Mutating a minibinder against a DUF4351 domain-containing protein

The target was a DUF4351 domain-containing protein from Gammaproteobacteria, possibly just one domain of it: MALFGYLIIRDPAVHSMLAERVISWTEEWKQDGILLGEAKTLRRLLNRRFGPLSEDIEGKISQATEQQLELWVDNFVDAKTLAEVSKS

The starting design was a helical minibinder of 70 residues: SNSLSPSKRKVLIEILETAAEEYPEYKEEYNELIKAAKKEKISVKELAEIVKGRPFNHRIIMRIIERLLQ

Modelled complex:
Amino acid sequence: MALFGYLIIRDPAVHSMLAERVISWTEEWKQDGILLGEAKTLRRLLNRRFGPLSEDIEGKISQATEQQLELWVDNFVDAKTLAEVSKS
Amino acid sequence: SNSLSPSKRKVLIEILETAAEEYPEYKEEYNELIKAAKKEKISVKELAEIVKGRPFNHRIIMRIIERLLQ
């Protein structure tokens, strides 16, 4: 038994190109969701330790790349202030 | 050192309390780990293995646990 989309596409090269596009879209969506989840978790951790976050910090978290989130998570472990978390 | 320092234990408890709030369906499991961490009965390595398959954002948790193991 074969999935509907696979039965329609009989050219192996076209089939491979479409499969790669579907995989790419799925991976992009997973990465966006993972990044949003990581930002949400960091935000909760910061709120628990430091209380309500300033608009500046909320903006930085919302725009953070994966590398920035990783840096800030590392800094969070020993940080005594919010400034220590967000320094580069 | 040979055990989880007081400051690292505090960070571990913060993470577990955050996880319990974020994933209420696992609240009792996280609360048991919190009790163990408060009594110095759990290694950070054992915690890492337990949380590895949970829905909490594993990469942030694992990253912090890696720092605690240093």

The site lay on the target's helices. It offered nonpolar side chains (Ile34, Leu45, Val73, Phe76, Val77), the small polar Thr41, a basic group (Lys40, Arg44, Arg48, Arg49) and an acidic group (Glu38, Glu66, Glu70, Asp74). All structures and changes in binding were computed, and none was measured in the lab. Each candidate was made from the baseline, meaning the best design so far, and compared with it. The first baseline was the starting design, which could not be placed reliably on the target.

1. Glu17Ala/Leu68Lys, in binder helices 1 and 4, was predicted to be harmful. It removed a negative charge and replaced a nonpolar side chain with a positive one. Neither design had a dependable pose, so contacts could not explain the result, and the baseline stayed.

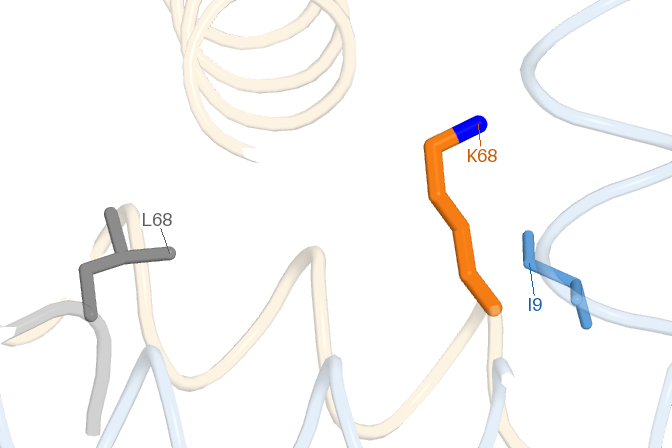
Leu68Lys near target Ile9, with the old binder laid onto the new pose, the old side chain gray, the new one orange and the target residue blue. These views use one predicted model apiece and draw its polar contacts as dashes; some don't hold up in repeat predictions, and the text doesn't count them.

2. Glu14His/Glu21Gln/Asn57Val/Arg59Lys was also predicted to be harmful. Helix 1 lost two acids, a loop residue became nonpolar, and helix 4 traded one base for another. The binder's placement remained too uncertain to suggest a cause, and the mutations were dropped.

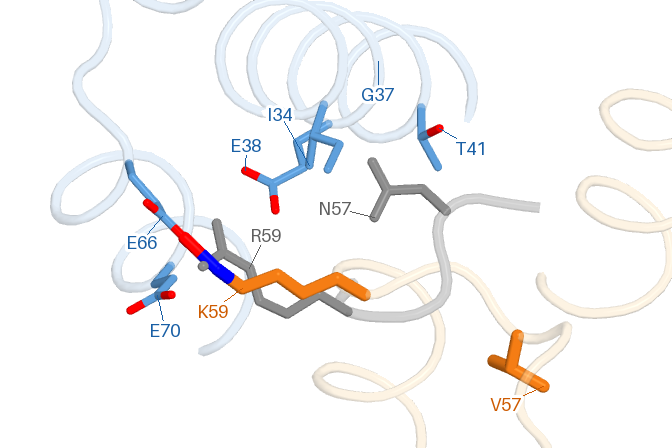
Arg59Lys and Asn57Val with target Ile34, Glu38, Thr41, Glu66 and Glu70.

3. Glu28Ala/Ile60Val was predicted to be helpful, and the binder now took a well-defined pose. Val60, in helix 4, rested against target Glu38, Thr41 and Val73, while Ala28, in helix 2, made no consistent contact. Valine keeps isoleucine's branching with one carbon fewer and may have let the helix sit closer, but neither mutation was tried alone. Both entered the baseline.

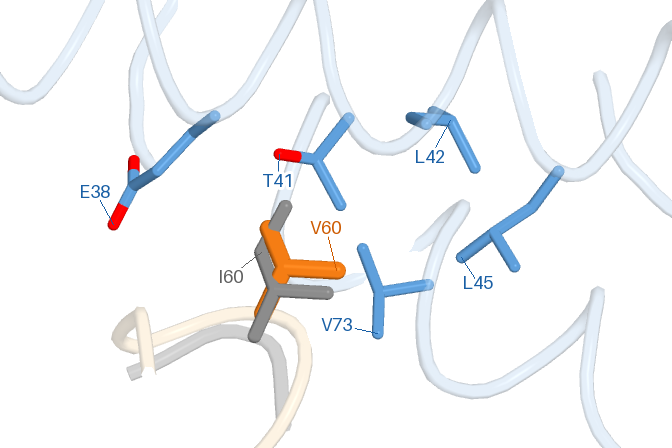
Ile60Val among target Glu38, Thr41, Leu42, Leu45 and Val73.

4. For Glu14Trp/Ile61Gln, the predicted effect was very harmful. Binder Glu14 had lain against target Arg48 and Arg49, forming a salt bridge with the latter, and Ile61, in helix 4, had packed against target Thr41. The candidate lost its reliable pose and was discarded. Either replacing a matched charge with a bulky ring or making a packing residue polar could have been responsible.

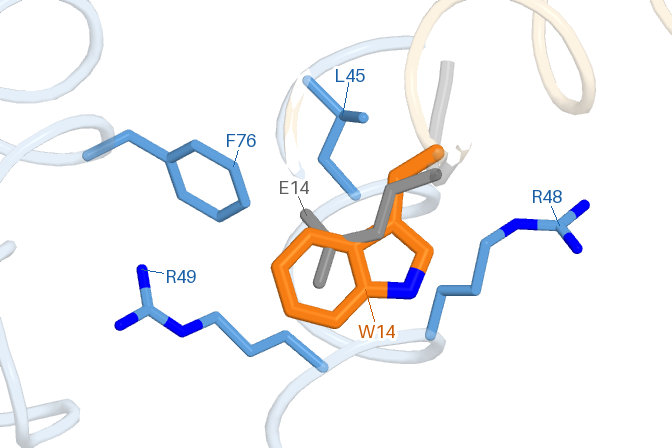
Glu14Trp beside target Leu45, Arg48, Arg49 and Phe76.

5. Arg67His, in helix 4, was predicted to be very harmful by itself. The arginine had stretched across target Asp74 and Val77 and formed a salt bridge with target Asp78. With histidine, no clear pose remained. Its short, polar ring was probably a poor substitute for arginine's flexible hydrocarbon stem and charged tip. The baseline stood.

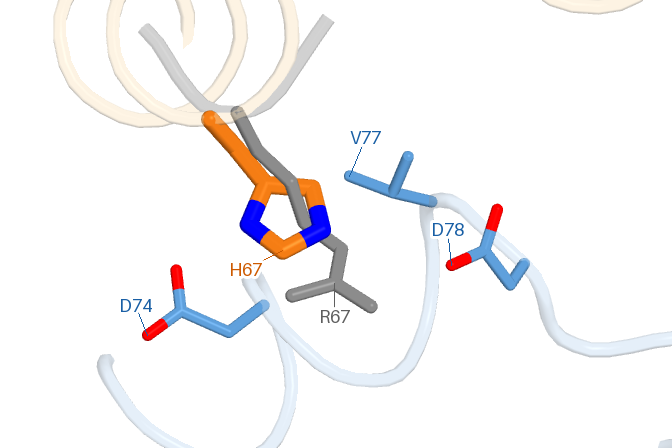
Arg67His with target Asp74, Val77 and Asp78.

6. Glu17Lys/Glu22Tyr, both in helix 1, came out as very harmful in the prediction. Binder Glu17 had formed a salt bridge with target Arg48, and binder Glu22 another with target Arg44. Removing both acids while adding a positive charge near these arginines plausibly explained why the binder could no longer be placed. Neither mutation was kept.

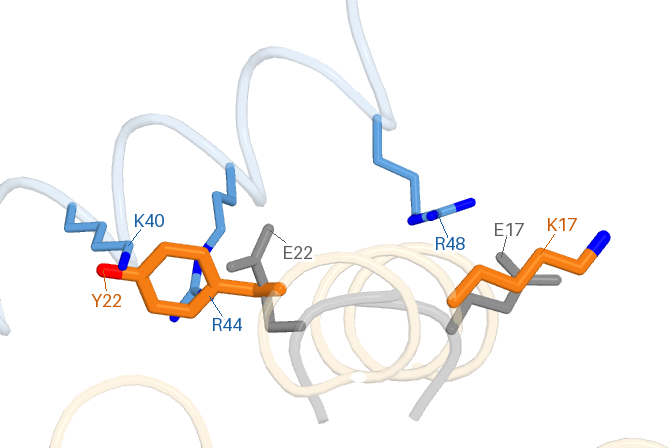
Glu22Tyr and Glu17Lys near target Lys40, Arg44 and Arg48, with the candidate laid onto the earlier pose.

7. Glu49Asp, in binder helix 3, was predicted to be harmful. The glutamate had no lasting contact with the target, yet shortening it left the pose uncertain, so contacts offered no explanation. Aspartate suits helices less well and may have unsettled the binder's own fold. Glutamate was retained.

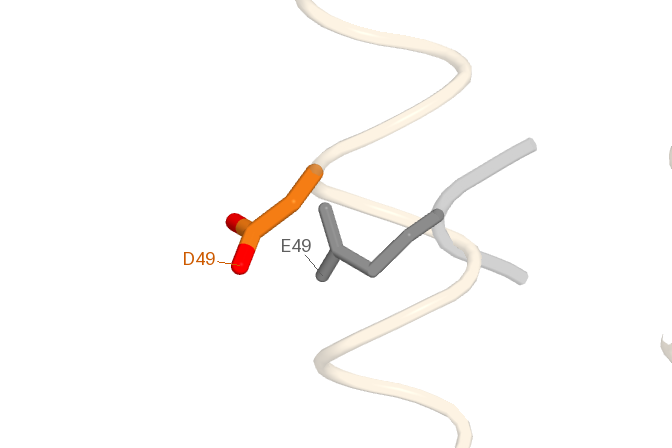
Glu49Asp, with no target residue close enough to be drawn.

8. Ile15Val/Glu40Gly/His58Ser was predicted to be helpful and became the baseline. Before and after, binder residue 15, in helix 1, only grazed target Leu45, loop residue 58 only grazed target Thr41, and loop residue 40 made no regular contact. The pose shifted, however. Binder Thr18 now packed against target Leu45, and binder Glu22 gained packing and a hydrogen bond with target Thr41, while binder Leu68 lost its packing against target Val77. The three smaller residues may together have allowed helix 1 to seat better.

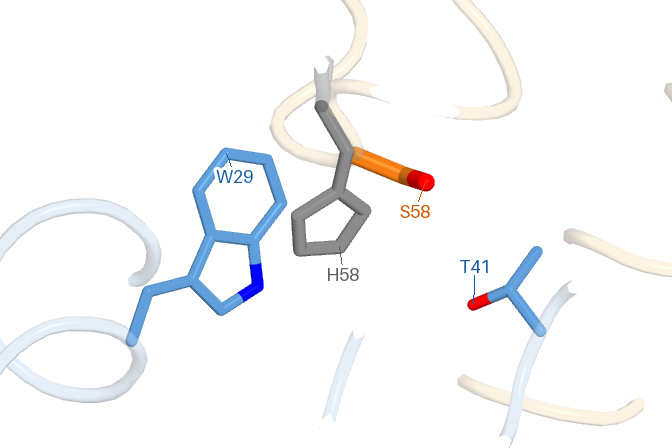
His58Ser near target Trp29 and Thr41, with the old binder laid onto the new pose.

9. Glu17Gln was predicted to be harmless, leaving things about level, and was not adopted. Glutamine still lay against target Arg48, with a hydrogen bond in place of the salt bridge. The pose moved, and binder Arg59 lost its packing against target Ile34. A neutral polar side chain of similar length apparently sufficed at position 17.

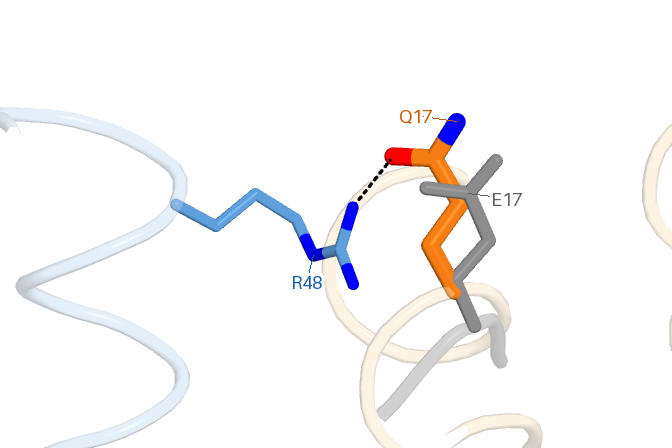
Glu17Gln beside target Arg48.

10. Thr18Ser/Gly53Ile/Arg63Asn/Arg67Tyr was predicted to be very harmful and was set aside. In helix 1, Ser18 still met target Leu45 but lost threonine's packing against target Arg44 and hydrogen bond to target Arg48. In helix 4, Arg63 had covered target Glu70, Val73 and Asp74, with a salt bridge to the last, whereas Asn63 merely brushed that valine. Tyr67 kept contact with target Val77 but exchanged arginine's bonds to target Asp74 for a hydrogen bond to target Asp78. Position 53, in helix 3, stayed out of contact. The pose shifted, and binder Glu14, Glu22 and Arg59 also lost packing, so the damage was probably shared across both contacting helices.

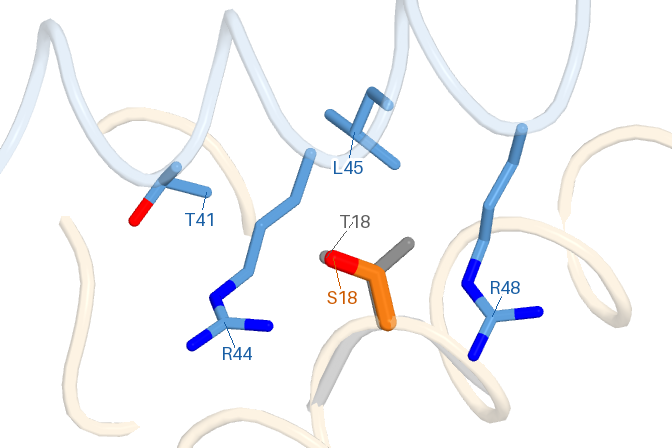
Thr18Ser among target Thr41, Arg44, Leu45 and Arg48.

11. The loop mutations Tyr26Phe/Arg54Tyr/Ser58Leu had a very harmful predicted effect. Binder Tyr26 had leaned on target Met17, a contact that phenylalanine did not keep. In an altered pose, the previously unengaged position 54 skimmed target Val14 and Leu18, and position 58 moved its faint contact from target Thr41 to Trp29. More hydrophobic loops may have encouraged a poorer placement. The baseline was unchanged.

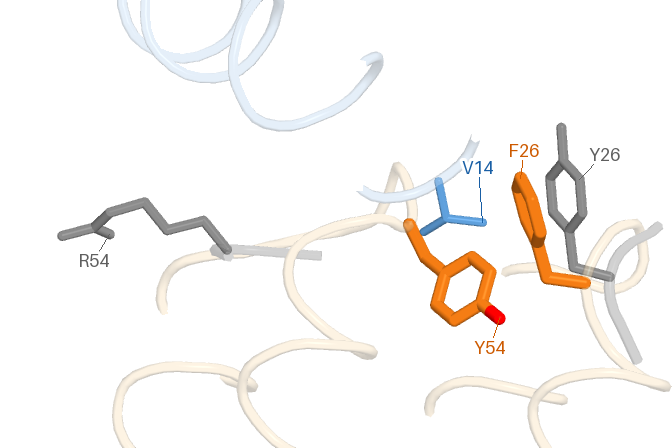
Tyr26Phe and Arg54Tyr with target Val14, the old binder laid onto the new pose.

12. Lys41Leu/Arg67Pro was predicted to be very harmful and was rejected. Binder loop position 41 engaged the target in neither form. Arg67 had held target Asp74 through a salt bridge and a hydrogen bond to its backbone, and had packed against target Val77. Proline kept none of this, and binder Arg59 came away from target Ile34. Proline also lacks the backbone hydrogen that a helix needs, making it the likelier cause, although it was not tried alone.

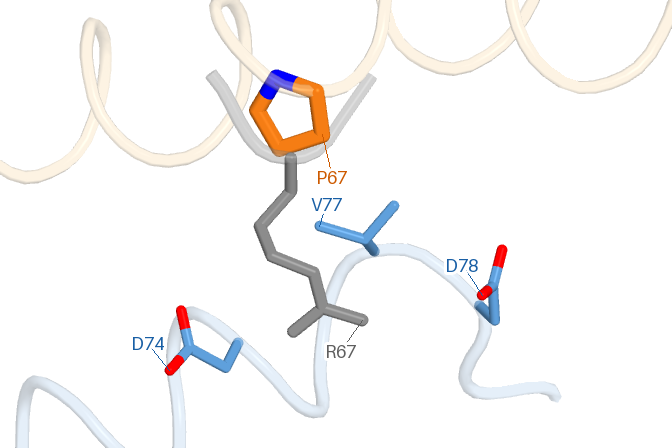
Arg67Pro with target Asp74, Val77 and Asp78.

13. Val44Lys, in binder helix 3, was predicted to be helpful and was carried forward. The pose shifted, but neither residue made a persistent target contact, so direct interactions did not explain the gain. Lysine favors helices and tolerates solvent better than valine, which may have benefited the binder's fold.

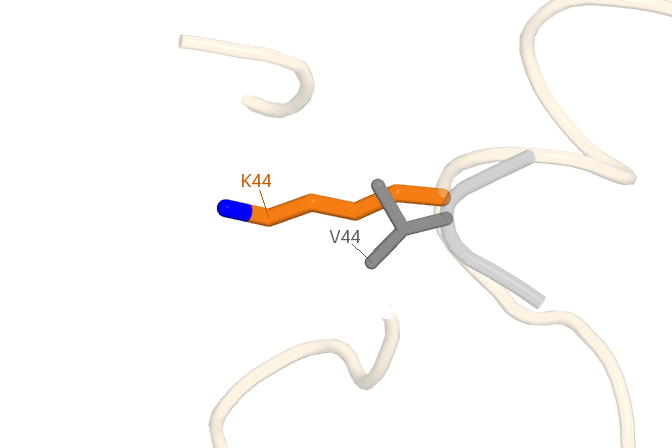
Val44Lys, with no target residue near enough to show.

14. With Val11Ala/Glu17Arg/Glu21Gln/Leu68Tyr, the prediction was a very harmful change. Binder Glu17 and Glu21 had both formed salt bridges with target Arg48. Val11, in helix 1, had lightly touched target Arg49 and Val77, and binder Leu68 had just reached the latter. The candidate had no trustworthy pose and was dropped. Repulsion between the new arginine and target Arg48 was one plausible cause among the four changes.

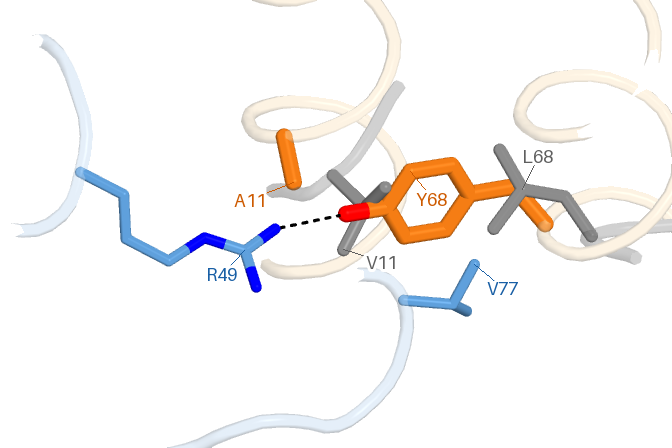
Leu68Tyr and Val11Ala near target Arg49 and Val77.

15. Glu17Gln/Arg67Leu was predicted to be helpful, and both mutations joined the baseline. Gln17 again replaced its salt bridge to target Arg48 with a hydrogen bond. Leu67 gave up the salt bridge to target Asp74 but still packed against that residue and target Val77. Since Glu17Gln alone had been neutral, leucine was the likelier source of the gain, although that comparison used an earlier baseline. Aliphatic packing seemed to matter more than charge at position 67, consistent with the poor showing of the histidine, tyrosine and proline candidates.

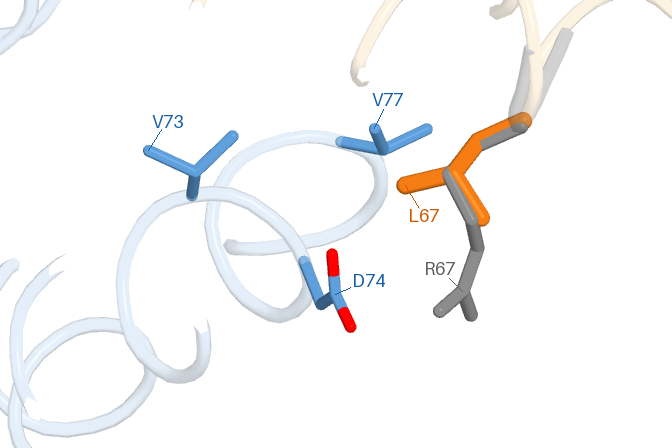
Arg67Leu beside target Val73, Asp74 and Val77.

16. Val11Gly/Glu22Asn/Ile61Trp was predicted to be very harmful and was not kept. Binder Glu22 had formed a hydrogen bond with target Thr41 and a salt bridge with target Arg44, and binder Ile61 had packed against the same threonine. Binder Val11 had made only glancing contacts. No dependable pose survived. Asparagine's shorter reach and missing charge, tryptophan's bulk, or glycine's loosening of helix 1 could each have contributed.

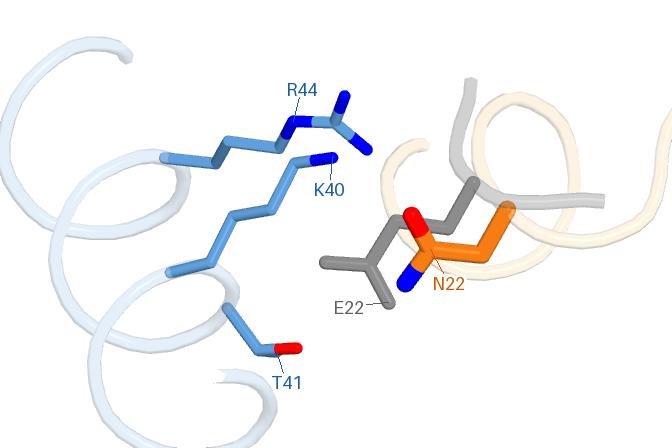
Glu22Asn near target Lys40, Thr41 and Arg44, with the candidate laid onto the earlier pose.

17. Glu14Asp/Arg59Lys was predicted to be very harmful, despite preserving both charges. Asp14 still met target Arg48 but lost the packing and salt bridge with target Arg49. Lys59 kept salt bridges to target Glu38, Glu66 and Glu70 but no longer packed against the first. New packing of binder Val11 against target Phe76 and Val77 did not compensate. Length and shape apparently mattered at one or both positions, and the baseline stood.

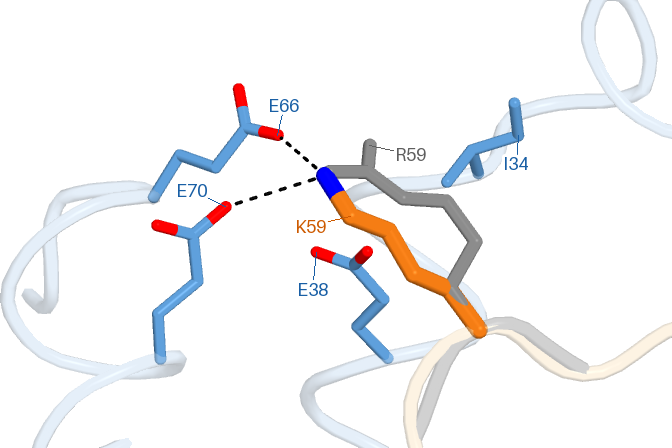
Arg59Lys with target Ile34, Glu38, Glu66 and Glu70, the old binder laid onto the new pose.

18. Tyr26Asn/Glu32Arg/Ala36Leu/Glu46Ser was predicted to be helpful and became the baseline. Binder position 26 lay in a loop, 32 and 36 in helix 2, and 46 in helix 3. None held a stable target contact in either design, so contacts did not account for the gain. An indirect effect through the fold or the less negative overall charge was possible, but no single mutation could be credited.

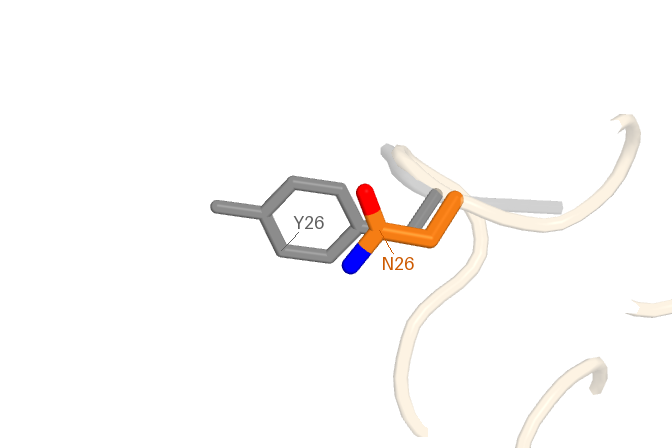
Tyr26Asn, with no target residue within drawing distance.

Candidate 18 was the best design overall, with a confidently modelled interface and far better predicted binding than the start: SNSLSPSKRKVLIEVLQTAAEEYPENKAEYNRLIKLAKKGKISKKSLAEIVKGRPFNSRVIMRIIELLLQ

It carried Ile15Val/Glu17Gln/Tyr26Asn/Glu28Ala/Glu32Arg/Ala36Leu/Glu40Gly/Val44Lys/Glu46Ser/His58Ser/Ile60Val/Arg67Leu.

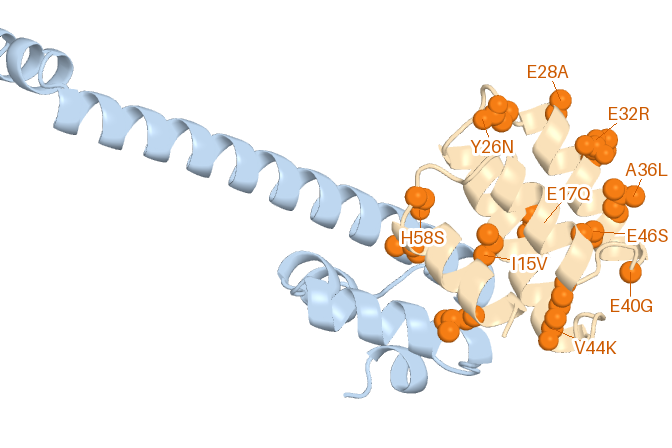
The whole final complex, with the target pale blue, the binder pale orange and the side chains that differ from the start as orange spheres.

The predictions favored a binder that met this target with two chemically different helices. Helix 1 presented long acidic side chains to the target's arginines: Glu14 to target Arg49, Glu21 to target Arg48, and Glu22 to target Arg44, with a hydrogen bond to target Thr41 as well. Binder Thr18 packed against target Arg44 and Leu45 and hydrogen-bonded to target Arg48, while position 17 accepted either glutamate or glutamine.

On helix 4, the predictions favored aliphatic residues alongside arginines. Binder Val60, Ile61, Ile64 and Leu67 together covered target Thr41, Val73, Phe76 and Val77. Binder Arg59 paired with target Glu38 and Glu66, and binder Arg63 with target Asp74. Away from the interface, lysine was preferred to valine at binder position 44.

The clearest binder residues to avoid were histidine at 67 and aspartate at 49, each predicted to be harmful alone. With less certainty, because the mutations came in groups, the predictions also disfavored a positive charge at 17, replacement of the glutamates at 14, 21 and 22, smaller side chains at 18, 59 and 63, polar or bulky residues at 61, proline or tyrosine at 67, and more hydrophobic loops.